# Side-chain replacements in a minibinder against a DUF2173 family protein

The starting design is a 92-residue minibinder that lays its first strand along a strand of its target, a DUF2173 family protein, and rests its first helix on a neighboring helical surface. All structures and effects described here are computed predictions, with no binding measurements behind them.

Target sequence: MAKSLDELLKIPGVVAAGEFTPDGKLVNYLASMDMSREMAAMTAQFVATVSMMFNTLAGAFTQLSKMKWVPPLGWAYSGGDWTVAVMGNWGLFIETNKADFNRLFKELGERARVEAVAA

Starting binder sequence: ENDFDVKRVPLGPNVYVLQLLYEDPEGKNRVIQYTLDLKTGKLTVDAPPMSKRVATIMLIMFLEMVLKKNPDLSKEERSDAEKMLAAAKKQL

Binder V17, Q19 and L21 form backbone hydrogen bonds to target S78, A76, G74 and L73. On one side, the binder's N-terminal loop covers a patch around target F101 and F105. On the other, its helix meets hydrophobic target residues from F46 to L64. Each variant is compared with the template, the best design up to that point.

## The paired strand and flanking loops

Were the binder to take on L21I, predicted binding would be about the same. Isoleucine preserves this strand position's backbone hydrogen bonds and its packing against target L73, G74, W75, M87 and F105. The site appears to accept either branched hydrocarbon, and the template keeps leucine.

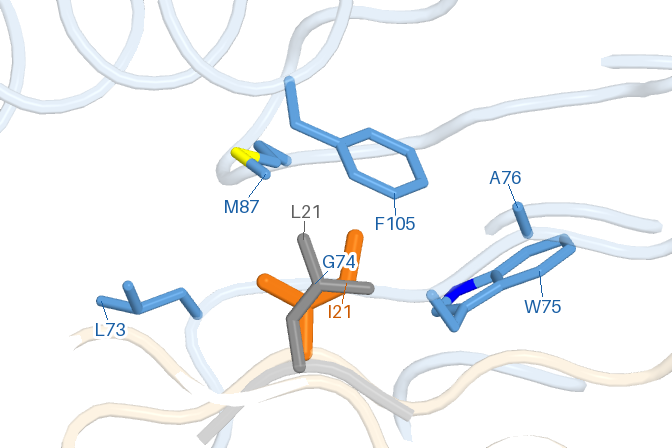
L21I is shown near target L73, W75, M87 and F105, with the old side chain gray, the new one orange and target residues blue. Throughout, dashed lines are the polar contacts of just the one model drawn; the discussion ignores those that don't recur across predictions.

The N70Q variant is predicted to keep roughly the strength of the template. Neither amide side chain makes a lasting target contact from this loop after the first helix, so the extra length seems to offer nothing.

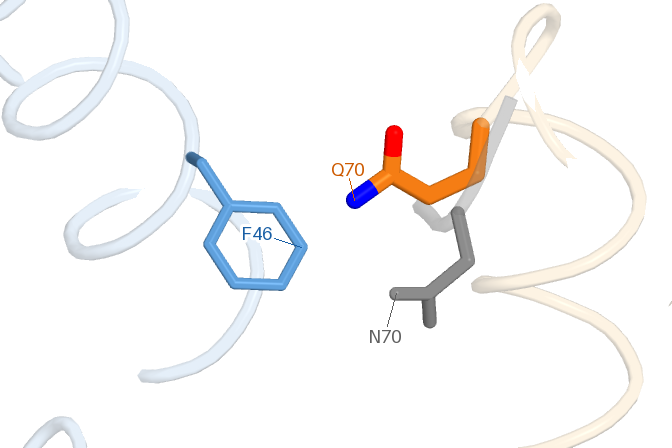
N70Q is shown beside target F46, with the old binder overlaid on the new pose.

With L11S and N70M together, affinity is expected to fall sharply. In the template, loop residue L11 lies against target T96 and N97, while N70 has no regular partner. The variant cannot be placed reliably on the target, and this pair alone does not show which replacement is responsible.

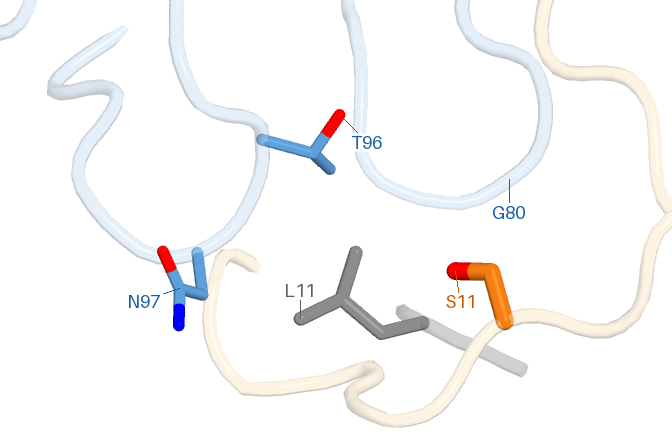
L11S is shown with target G80, T96 and N97.

For L21N, the prediction is much weaker binding. Leucine occupies the hydrophobic site formed by target L73, W75, M87 and F105, and the asparagine variant has no dependable docked position. Given that isoleucine is tolerated, the likely cause is the cost of burying a polar amide among nonpolar groups.

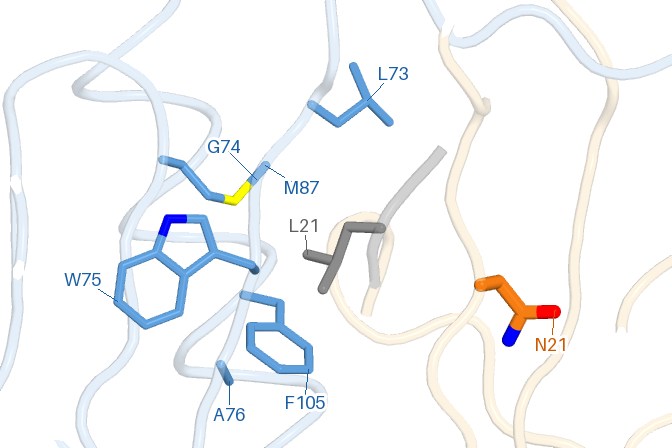
L21N is overlaid on the earlier design's pose near target L73, W75, M87 and F105.

Were the binder to adopt V17K and L20M, the result would be a predicted loss of binding. In the template strand, V17 pairs with and leans on target S78, and L20 touches target F54. The variant's placement is uncertain, so the effect of the new charge cannot be separated from that of the more flexible methionine.

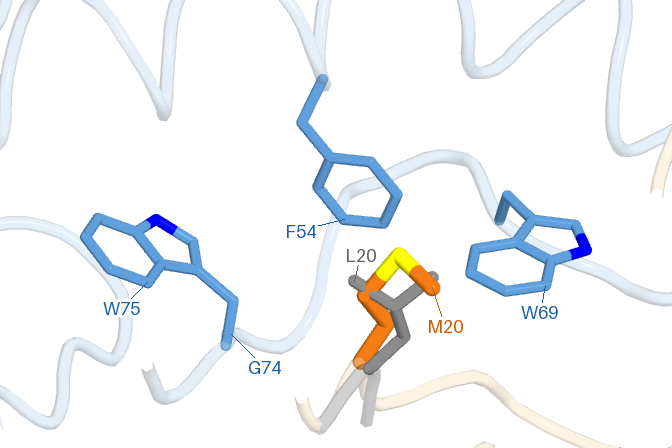
L20M is shown with target F54, W69, G74 and W75.

The modelled interaction of the F4I variant loses strength against the template. Binder F4 reaches from the N-terminal loop to target L73, M87 and F105, the same cluster that holds binder L21. No reliable complex emerges with isoleucine, which suggests that the size or flat face of the ring matters as well as its hydrophobicity.

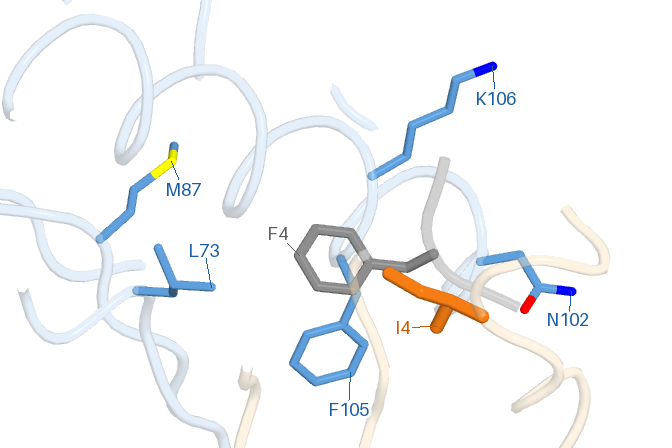
F4I is shown with target L73, M87 and F105.

With V17N and K69M, predicted affinity stays about where it is. Binder N17 retains the backbone hydrogen bond to target S78 but gives up valine's packing. In the helix, M69 keeps lysine's contact with target F46 and adds target Y77. These changes may offset each other or may each matter little, and the starting design remains the template.

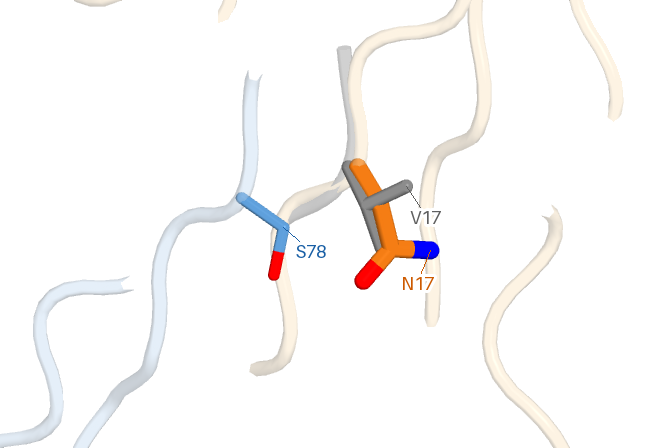
V17N is shown next to target S78.

## The helical face and its surroundings

For N70M alone, the prediction is much stronger binding, and this variant becomes the template. Where asparagine had no stable partner, methionine settles against target F46, T49 and M53. Its long nonpolar chain plausibly anchors the end of the binder helix in a way that polar glutamine does not.

The interface also adjusts elsewhere. Binder Y16 and L18 reach target Y77, and binder D5 gains a backbone hydrogen bond to target N102. Binder L21 loses its bond to target L73, while I57 and M61 leave target F61 and M53, respectively. The result also implicates L11S in the earlier paired loss, at least in that sequence context.

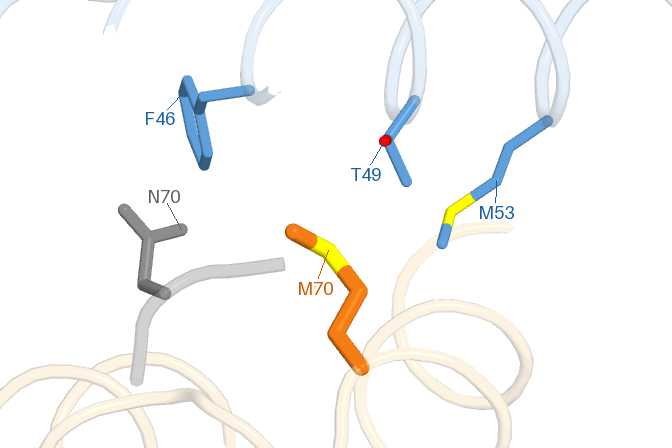
N70M is shown with target F46, T49 and M53, with the old binder overlaid on the new pose.

Were the new template to take on I57T, little change in binding would be expected. Isoleucine at this helix position now only grazes target L64, as does threonine. A smaller, more polar side chain probably costs little at such a marginal contact, and I57 stays.

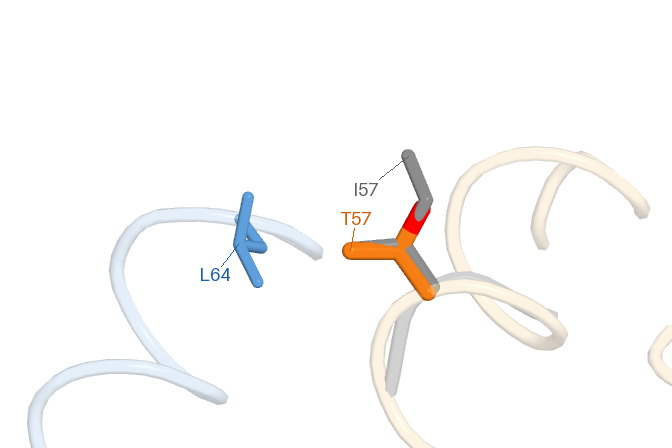
I57T is shown beside target L64.

The Y22E variant is predicted to bind far more weakly than the template. Binder Y22 extends from the paired strand onto target M67 and W69, and with glutamate no binding arrangement can be assigned with confidence. A methionine and a tryptophan make good partners for an aromatic ring, and they probably offer a carboxylate little compensation for leaving water.

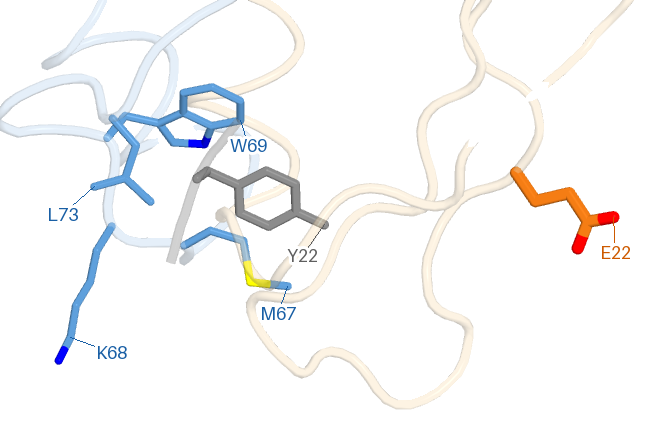
Y22E is overlaid on the earlier design's pose near target M67, K68 and W69.

In the case of M58L, affinity is expected to drop steeply. Binder M58 spans target F61 and W69 from the helix, whereas leucine reaches only F61. Binder L20 also loses target W69, and the links from binder D5 to target N102 and binder L18 to target Y77 disappear. Contacts gained along the strand do not appear to compensate. Methionine's longer, unbranched chain seems important for packing around target W69.

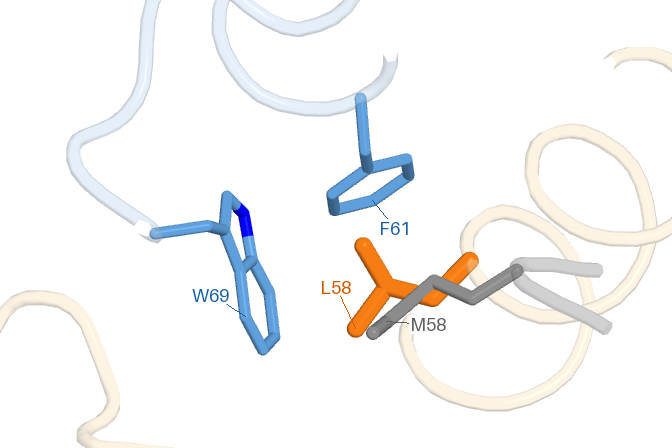
M58L is shown with target F61 and W69, with the old binder overlaid on the new pose.

## The N-terminal segment and the paired strand

For E1D, the prediction is no real difference. The binder's terminal glutamate only brushes target K106, and the shorter aspartate has no persistent contact. The hydrogen bond from binder D5 to target N102 is also lost, which suggests that this bond is dispensable.

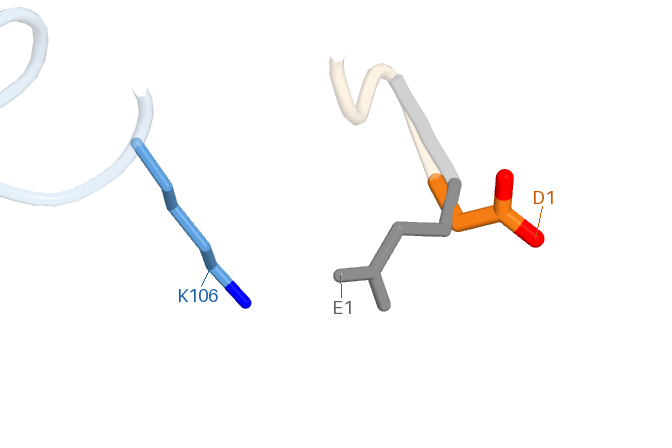
E1D is shown near target K106.

Were the binder to carry Q19M, computed binding would be essentially unchanged. Both side chains lie against target A76, F101 and F105, and the backbone hydrogen bond to A76 persists. The amide thus appears unnecessary, but methionine offers no advantage and is not carried forward.

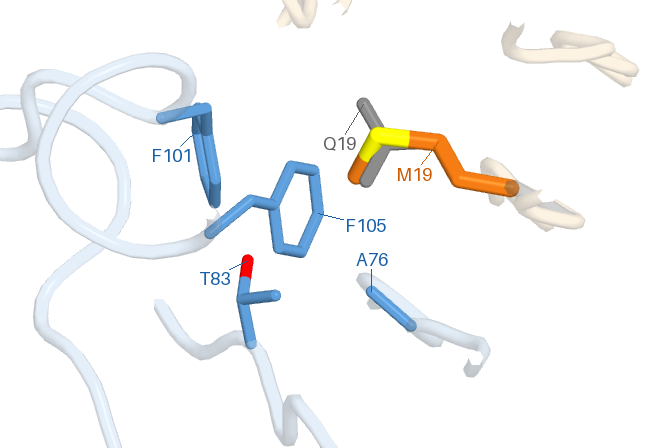
Q19M is shown with target A76, T83, F101 and F105.

The modelled interaction of the variant combining L11S and Y16R gains strength over the template, and both replacements are carried forward. Binder S11 keeps target T96 but releases N97, while R16 keeps target Y77 but releases G79. Between them, binder G12 forms a new backbone hydrogen bond with target G80. Binder V17 and V66 gain packing on target S78 and M53, respectively, although binder M50 and F62 lose contacts.

The pair may let the loop settle so that backbone pairing extends further. Neither replacement can be credited alone, and the contrast with the earlier L11S variant suggests that the effect of serine depends on the residue at position 16.

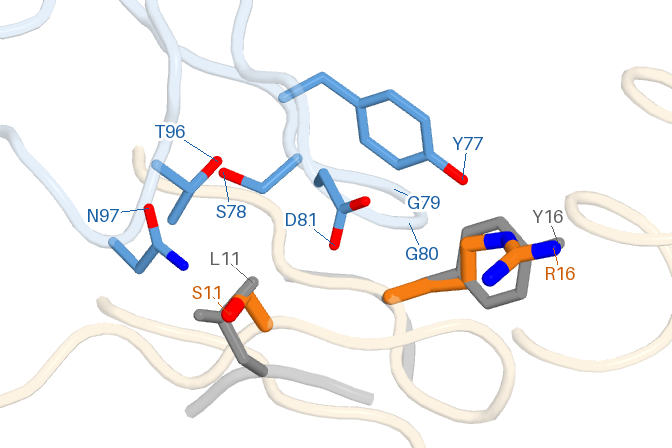
Y16R and L11S are shown with target Y77, G79, G80, T96 and N97.

With L20M and L21G, predicted affinity decreases. Binder M20 preserves leucine's contacts with target F54 and W69. Binder G21 keeps the backbone bond to target G74 but has no side chain to set against L73, M87 and F105. The emptied site is the likelier cause, in line with the other position 21 variants, although L20M is never tested alone.

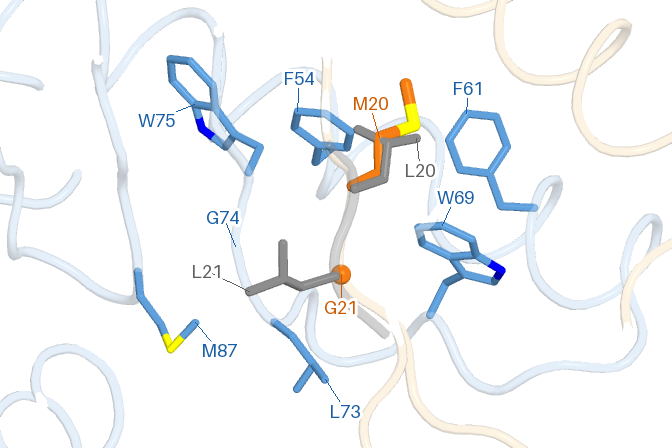
L21G and L20M are shown with target F54, W69, L73, G74 and M87.

## The binder helices

For M65L, the prediction is about equal binding, so the template keeps methionine. Leucine covers the same target residues, M53, T56 and L57. Around target M53, binder F62 and K69 gain contact as V66 and M70 lose it. Unlike position 58, this helix site appears to accept either hydrophobic shape.

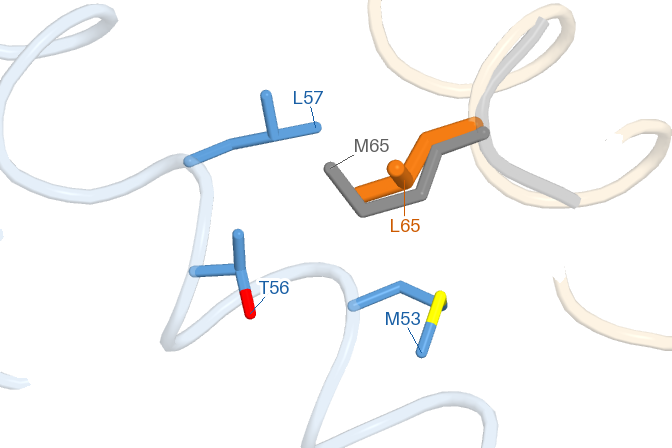
M65L is shown with target M53, T56 and L57.

Were the binder to take on E77Y in its second helix, predicted binding would hold roughly level. Glutamate only skims target F46, whereas tyrosine rests on both F46 and the target's own Y77, which also gains a hydrogen bond from binder D80. The contacts do not explain the lack of benefit, and the replacement is not retained.

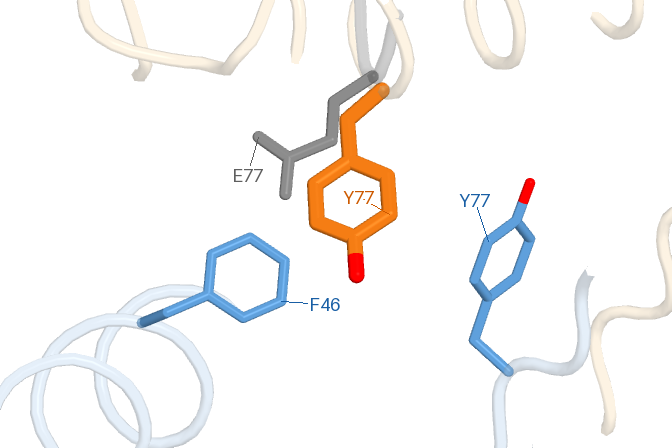
Binder replacement E77Y is shown with target F46 and Y77.

## The whole interface

The best design overall carries L11S, Y16R and N70M, and it is predicted to bind far better than the starting design.

Final binder sequence: ENDFDVKRVPSGPNVRVLQLLYEDPEGKNRVIQYTLDLKTGKLTVDAPPMSKRVATIMLIMFLEMVLKKMPDLSKEERSDAEKMLAAAKKQL

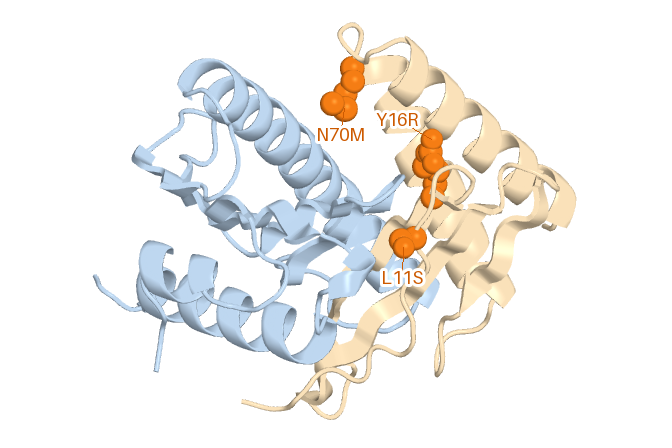
The final complex is shown with the target pale blue, the binder pale orange and side chains that differ from the start as orange spheres.

The predictions favor a binder strand that pairs with target G74, A76 and S78, extended by a backbone bond from binder G12 to target G80. Serine at binder position 11 and arginine at 16 are favored together. Beside the strand, the target's L73, M87 and F105 cluster is best served by leucine or isoleucine at binder position 21 and phenylalanine at 4. The region around target W69 favors tyrosine at 22 and methionine at 58. The target's helical face accepts methionine or leucine at 65, and the largest predicted gain comes from methionine at 70 reaching target F46, T49 and M53.

The predictions argue against a polar or absent side chain at binder position 21, an acid at 22, a smaller aliphatic residue at 4, leucine at 58, and serine at 11 without the accompanying arginine. The replacements tried at the peripheral positions 1, 57 and 77 make little difference to computed binding, even where they add contacts.